User: The target is a DUF7513 domain-containing protein from Halogeometricum borinquense, possibly just one domain of it: MSLLEKYLAGFQLRSRKPTFEPGTRVSVFITGQDGTDLVARVGDSKIRITDAPVEYLNDRVLVEIDEFDDNDHVAEGTFIEKVGESSF

The starting design is a 90-residue minibinder: GERYYFPFNVAGGEMSDEKYEKIVEILKKFVKKLIEDFAKKYNLKILALFAEPIDDEMWIFAYAKSPSKSVEIDLFLDRYGNIGLFIYIN

The two are predicted to dock like this:
């Protein structure tokens, strides 16, 4: 990690906005809808899932990250599958 | 809606795996109690309560709602004992 990257990481300690690398998969809970898109939150970052069936609103789903906007901290992802019930 | 953020640090440095896992279990119980208290206060149905590792952090999520109100709790713990607690009330 470069000195600049350490500086920027220090600034982010007051607000956590995780980043999402394209091509990775993450399990999230869908809490919202924006037009035809479903939305999940991870702290102050959001994952938008395009053209996902509305039946997955309020469900836990596996998403593959397609793109991440570093300015808005919004990822765009593709629905992969429904994930099972909460563990605790 | 309302957004609250509470940062903490509980370790002061990199934790052993054993300490990290113990703290994760404590935080799971804390988040569960917190969402249960909100659900009781606002008469909400709990729809999610789970943990997910994202990057090098453990994230714990809880969500409860009624037709007119919702509460989301997101909490993270990193390997250095930094904790962030988010509460979103809509």
């Amino acid at each position: 990690m470069s000195l600049l990257e350490k500086y920027l990481a220090g600034f982010q300690l007051r607000s956590r906005k995780p980043t999402f690398e394209p091509g990775t998969r993450v399990s999230v809970f869908i809490t919202g809808q924006d037009g035809t898109d479903l939305v999940a939150r991870v702290g102050d970052s959001k994952i938008r899932i395009t053209d996902a069936p509305v039946e997955y609103l309020n469900d836990r789903v596996l998403v593959e990250i397609d793109e991440f906007d570093d300015n808005d901290h919004v990822a765009e992802g593709t629905f992969i599958e429904k994930v099972g019930e909460s563990s605790f | 809606g309302e957004r609250y953020y509470f940062p903490f640090n509980v370790a002061g440095g990199e934790m052993s795996d054993e300490k990290y896992e113990k703290i994760v279990e404590i935080l799971k119980k804390f988040v569960k109690k917190l969402i249960e208290d909100f659900a009781k206060k606002y008469n909400l149905k709990i729809l999610a309560l789970f943990a997910e590792p994202i990057d090098d952090e453990m994230w714990i999520f809880a969500y409860a709602k009624s037709p007119s109100k919702s509460v989301e709790i997101d909490l993270f713990l990193d390997r250095y004992g930094n904790i962030g607690l988010f509460i979103y009330i809509n």

Where do they meet?

Expert: The binder's sheet lies against target strand residues including S27, F29, R41, V42 and R60. The site extends to S15 and R16 in a helix, the G43–D44 loop, and F88 at the target's C-terminus. All structures and binding effects here are computed, not measured. Each variant is compared with the reference, the best design so far, and every swap is in the binder.

User: What does P7W/K28I do?

Expert: P7, in strand 1, has no stable contact with the target, while K28, in helix 1, rests against target F88. The variant scores below the starting design. Neither new residue makes a lasting contact. Losing the touch on F88 may be the cost, but the swaps cannot be judged separately.

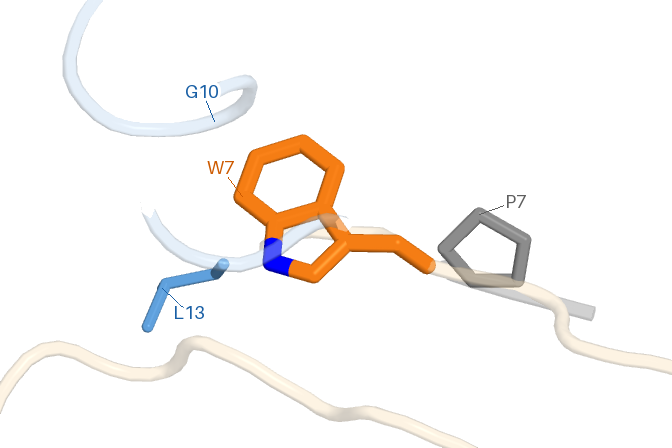
P7W near target G10 and L13, with the old side chain in gray, the new one in orange and target residues in blue. Throughout, dashed lines are the polar contacts of just the one model drawn; the description keeps to bonds found in a majority of the models.

User: And R3Y?

Expert: R3, in strand 1, forms a salt bridge with target D44. The swap is predicted to be deleterious. Tyrosine still lies against D44 and hydrogen-bonds to it, but a neutral hydroxyl is probably a poor substitute for a positive charge beside that carboxylate.

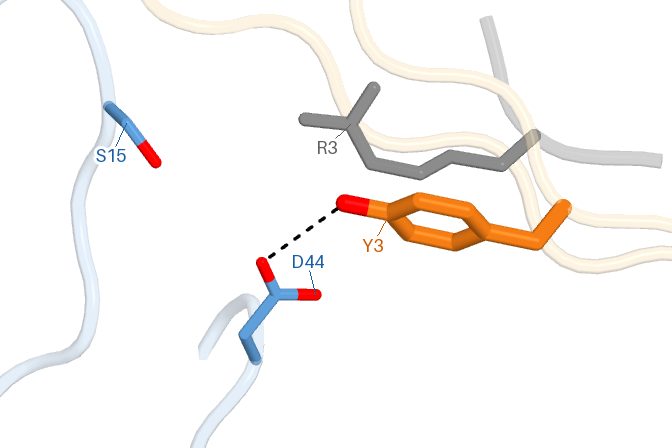
R3Y with target S15 and D44.

User: How about F61A/E72P?

Expert: F61, in strand 3, covers target V42, and E72, in strand 4, lies along target R41 in a salt bridge. This variant is a far poorer predicted binder. Both positions lose hold of the target, although binder Y88 gains a hydrogen bond to R41. Alanine likely leaves a hydrophobic gap, while proline removes the charge and may distort the strand. Either could account for the drop.

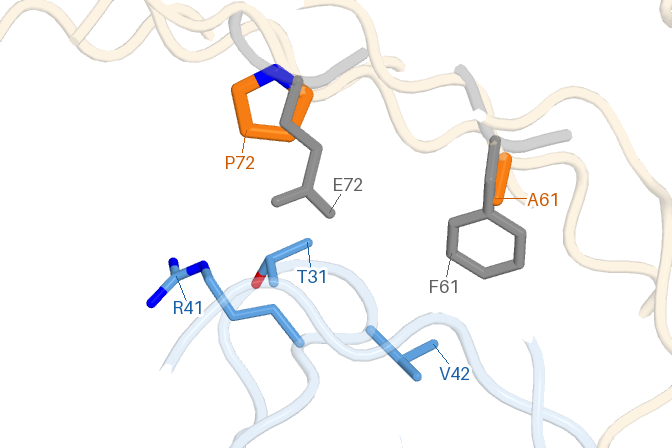
F61A/E72P with target T31, R41 and V42.

User: What happens with L47Y?

Expert: L47, in strand 2, sits against target F29 and N58. The tyrosine version is inferior by the score. It touches the same residues, so the contacts offer no explanation, though the larger ring may fit less comfortably.

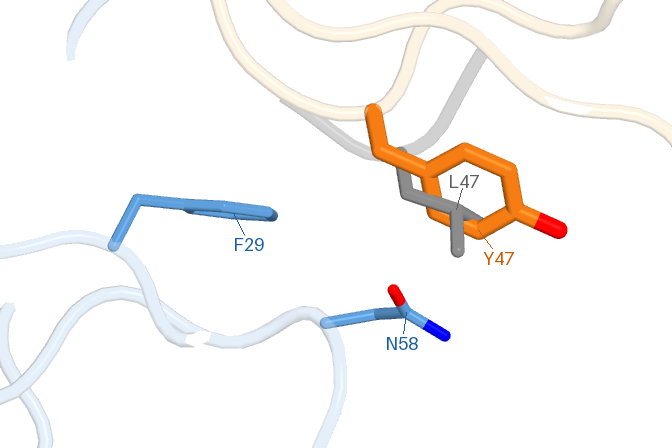
L47Y with target F29 and N58.

User: What about the charge reversal E57R?

Expert: E57, in strand 3, makes a salt bridge with target R16. The swap is predicted to be beneficial, and this variant becomes the reference. R57 hydrogen-bonds to the backbone of target S15, and binder F76 now meets S15 too. Meanwhile binder Y5 leaves target R14 and S15, and binder W59 leaves R16. The long side chain's hold on the backbone may be worth more than the ion pair it replaces.

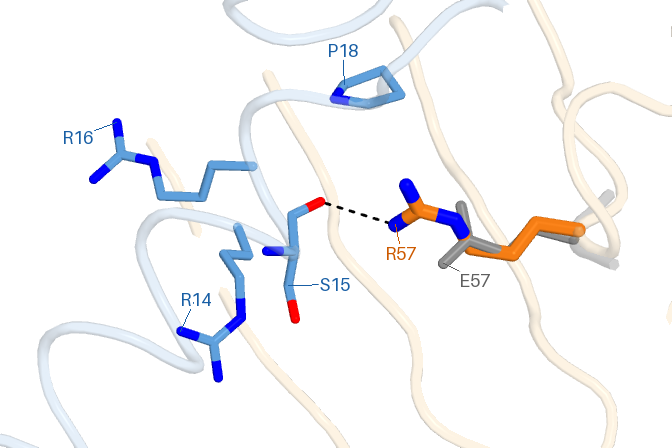
E57R with target R14, S15, R16 and P18.

User: With R57 in place, what does R3K do?

Expert: R3 is still paired with target D44. The change is predicted to be neutral, so the reference stays. Lysine keeps the salt bridge, though it sits near the like charge of target R16. Binder D55 and E72 also pick up contacts with target P18 and R41, respectively. Taken with R3Y, this suggests that the charge matters more than which basic residue supplies it.

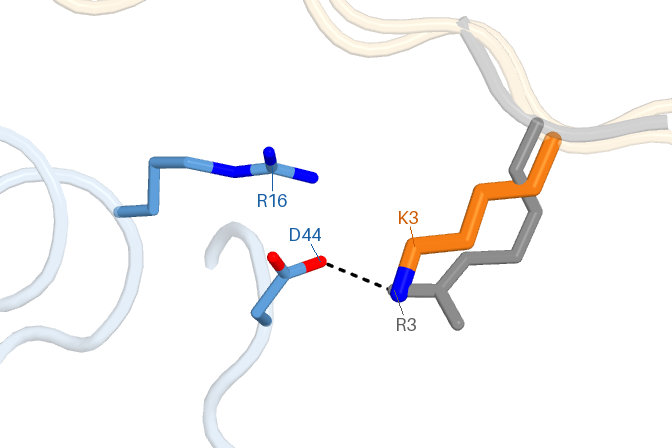
R3K with target R16 and D44.

User: And D55E?

Expert: D55, in a loop, only grazes target T19. The variant scores about level with the reference and is not kept. Glutamate brushes target T19 and E21, so the extra length seems to find nothing firm to hold.

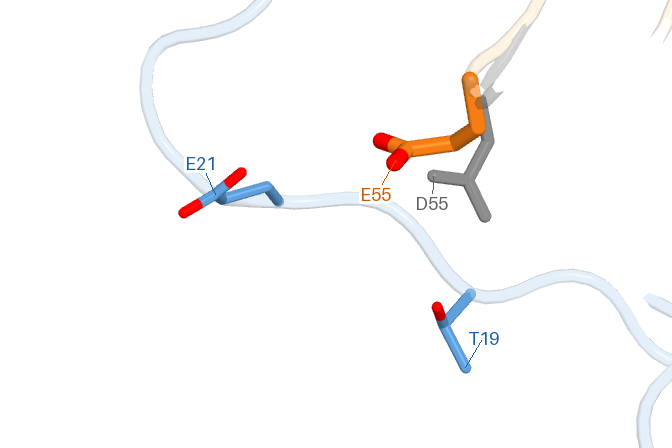
D55E with target T19 and E21.

User: How does E52L/Y63W fare?

Expert: E52, in strand 2, lies against target S27, hydrogen-bonds to its backbone and forms a salt bridge with target R60. Y63, in strand 3, rests on target F29 and T31. The variant is expected to be a much weaker binder. Tryptophan keeps the tyrosine's partners, but leucine merely touches S27. The lost polar bonds are the likelier cause, although the bulkier ring could contribute.

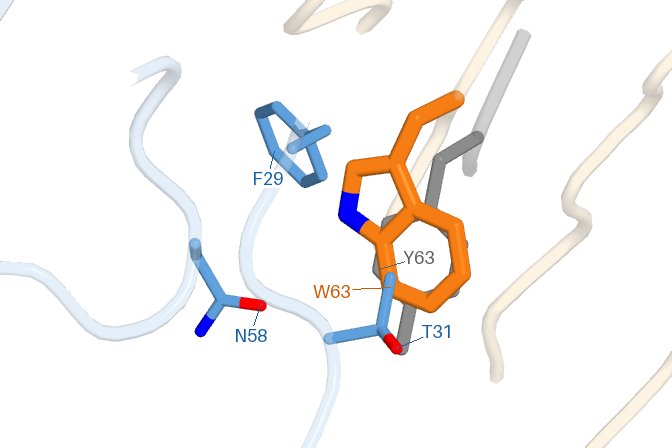
Y63W with target F29, T31 and N58.

User: What about K28E/E52M?

Expert: K28 leans on target F88, and E52 bonds to target S27 and R60. This pair scores far below the reference. Methionine lies against target V26 and S27 without either polar bond, and E28 makes no lasting contact. Binder K32 also loses its packing and backbone hydrogen bond with F88, and binder F50 leaves target S86. An acid may be unwelcome near the target's terminal carboxylate, so both swaps are suspects.

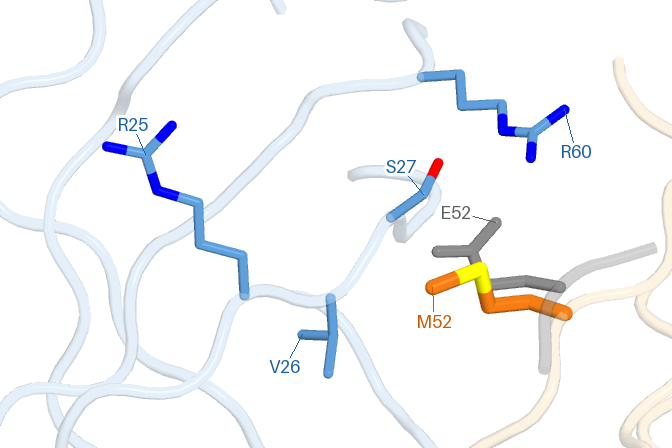
E52M with target R25, V26, S27 and R60.

User: What comes of D37S/L49I?

Expert: D37, in helix 1, has no settled contact with the target, and L49, in strand 2, touches target F88. The variant is superior by the score and becomes the reference, carrying both swaps along with R57. I49 still meets F88, and S37 stays off the interface. Elsewhere, binder D55 settles against target P18 and T19 and hydrogen-bonds to T19. Isoleucine's preference for strands might steady the sheet, but neither swap can take the credit alone.

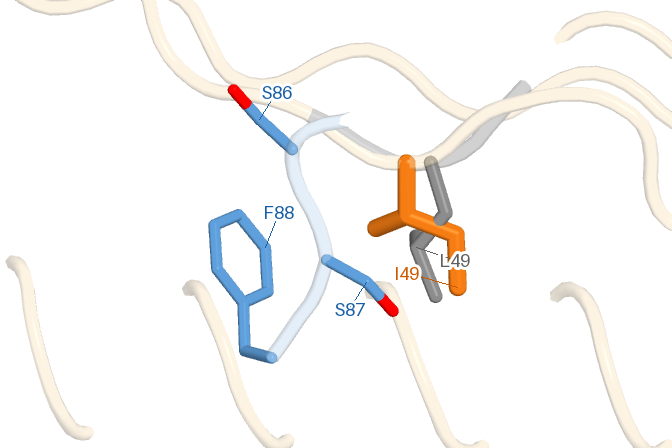
L49I with target S86, S87 and F88.

User: And the conservative pair E52Q/R57K?

Expert: E52 hydrogen-bonds to target S27 at both backbone and side chain, and pairs with target R60. R57 lies against target S15 and bonds to its backbone. Together the swaps are predicted to be deleterious. Glutamine keeps the S27 backbone bond but loses the side-chain bond and the salt bridge, while lysine touches S15 without bonding. Binder D55 lets go of target P18 and T19, though binder Y5 gains a hydrogen bond to target Q12. Similar shape apparently cannot replace these polar interactions, but each swap's share is unclear.

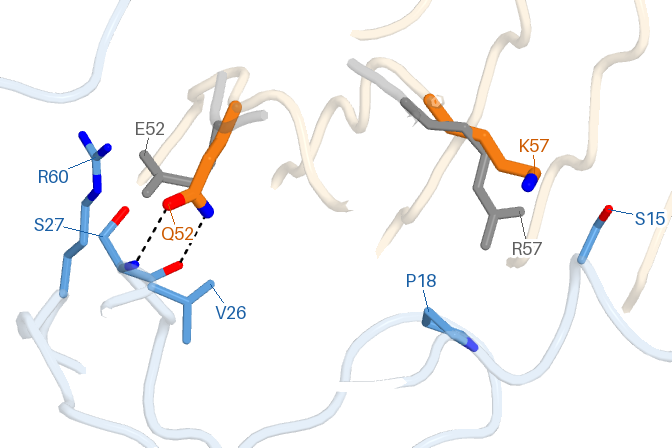
E52Q/R57K with target S15, P18, V26, S27 and R60.

User: What does L47T do?

Expert: L47 still contacts target F29 and N58. Predicted binding is essentially unchanged, and leucine stays. Threonine keeps F29 and gives up N58, which suggests the N58 contact adds little. This position seems to tolerate a smaller residue more readily than a large ring.

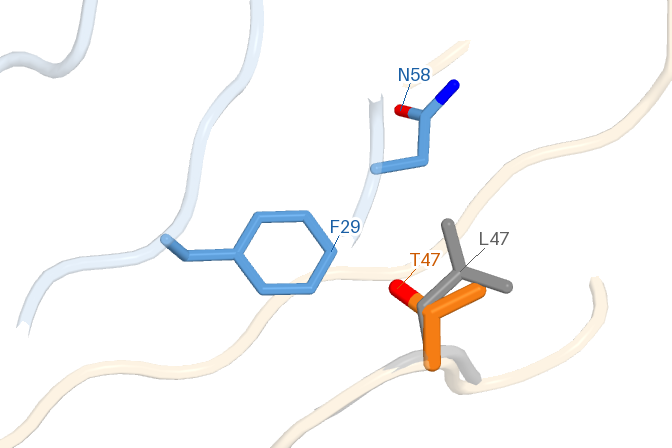
L47T with target F29 and N58.

User: How about F86Y?

Expert: Binder F86, in strand 5, rests against target R16 and G43. The variant is a poorer predicted binder. Tyrosine keeps both contacts and adds a hydrogen bond to the R16 backbone, while binder Y5 and N82 reach target Q12 and F11, respectively. However, binder Y88 loses its hydrogen bond to target D44, and binder R3 comes near the like charge of R16. Accommodating the hydroxyl may disturb its neighbors more than the new bond repays.

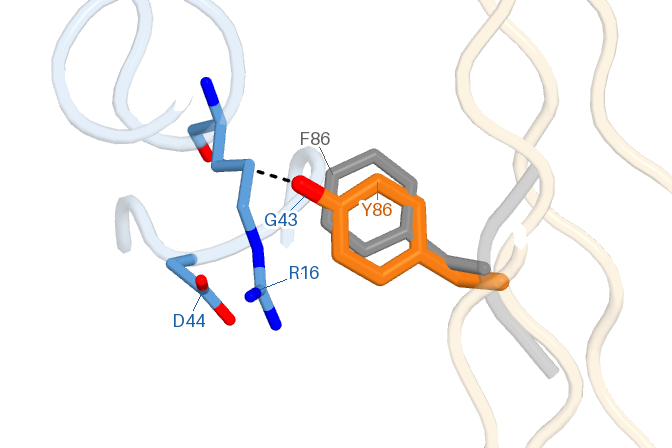
F86Y with target R16, G43 and D44.

User: And Y5D/K32N?

Expert: Y5, in strand 1, now lies against target R16. K32, in helix 1, touches target F88 and hydrogen-bonds to its backbone. The variant is far inferior by the score. The prediction finds no reliable placement on the target, so new contacts cannot be read. Losing an aromatic surface and a long positive side chain might loosen separate parts of the interface, but that is conjecture.

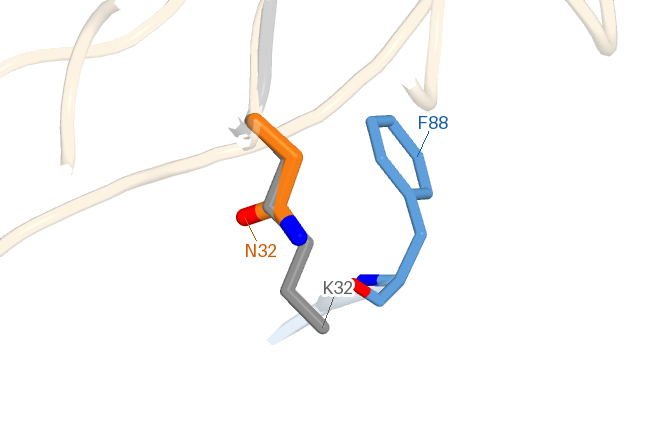
K32N with target F88, shown with the variant laid onto the earlier design's pose.

User: What happens with F50Y/K65R?

Expert: F50, in strand 2, nestles against target V28, F29 and R60, and K65, in strand 3, touches target N58. The pair scores below the reference. Tyrosine gains a hydrogen bond to the F29 backbone but leaves V28, and arginine only skims N58. Binder E52 loses its bond to the target S27 side chain, and binder D55 slips off target T19. The hydroxyl may shift the strand, although R65 could share the blame.

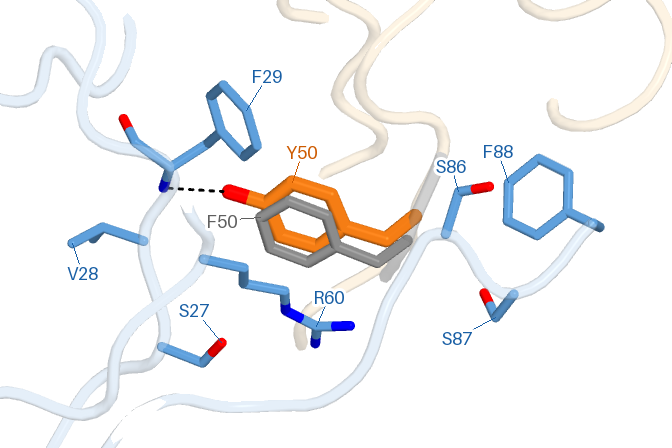
F50Y with target S27, V28, F29, R60, S86, S87 and F88.

User: What about I49T/F76R?

Expert: I49 contacts target F88, and F76, in strand 4, contacts target S15. This variant is expected to be a weaker binder. Threonine stays on F88 and hydrogen-bonds to its backbone, while arginine bonds to the backbone of target R14 and S15 and touches target P18. Binder W59 and F61 gain contacts with target V28 and F29, but binder L47 leaves F29, F50 leaves V28, and E52 loses its target S27 backbone bond. The new bonds seem to come at the expense of strand 2's fit.

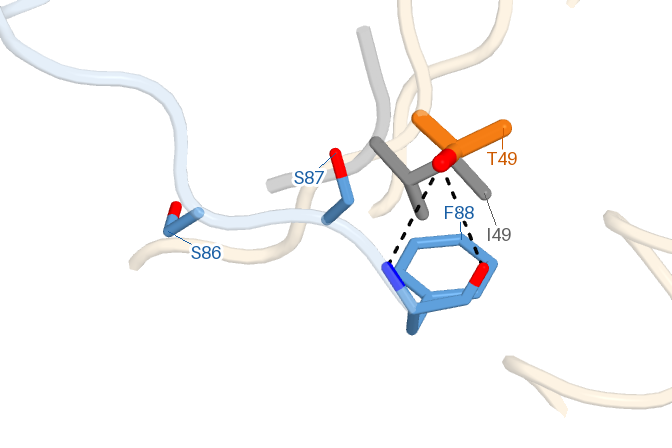
I49T with target S86, S87 and F88.

User: Which design is best overall?

Expert: The one carrying D37S, L49I and E57R, which scores far above the start and has a confidently predicted interface: GERYYFPFNVAGGEMSDEKYEKIVEILKKFVKKLIESFAKKYNLKILAIFAEPIDDRMWIFAYAKSPSKSVEIDLFLDRYGNIGLFIYIN

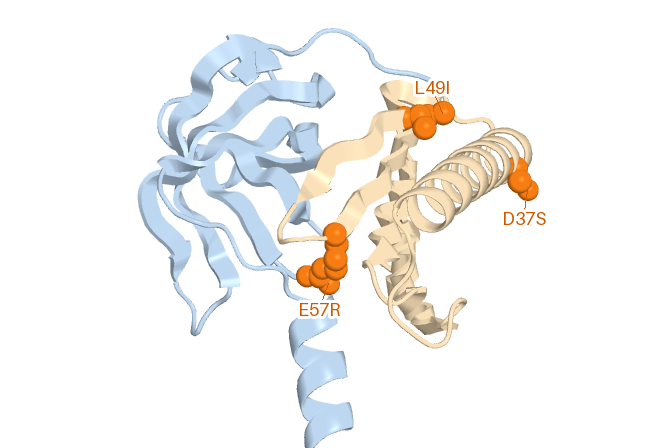
The final complex, with the target in pale blue, the binder in pale orange and side chains that differ from the start as orange spheres.

User: So what does this target want from a binder?

Expert: The predictions favor a hydrophobic sheet face with well-placed polar partners. Binder L47, A48, F50 and Y63 cover target F29, while I54, W59 and F61 cover target V42. Target F88 is met by binder I49, A51 and I60, along with the lysines at 28 and 32.

Among polar positions, they favor glutamate at binder 52 for target S27 and R60, and arginine at 57 for the target S15 backbone. Every variant replacing E52 scores lower, though each carries another swap. Binder E72 pairs with target R41, D55 holds target T19, and D74 and Y88 bond to the target's G43–D44 loop. A positive residue is preferred over tyrosine at binder 3, although its salt bridge is not a steady feature of the final model.

They disfavor tyrosine at binder 47 and 86 and, less certainly, polar replacements at 49, 50 and 76, or stripping the large side chains from 5 and 61. An added hydrogen bond does not guarantee stronger predicted binding when existing contacts give way to make room for it.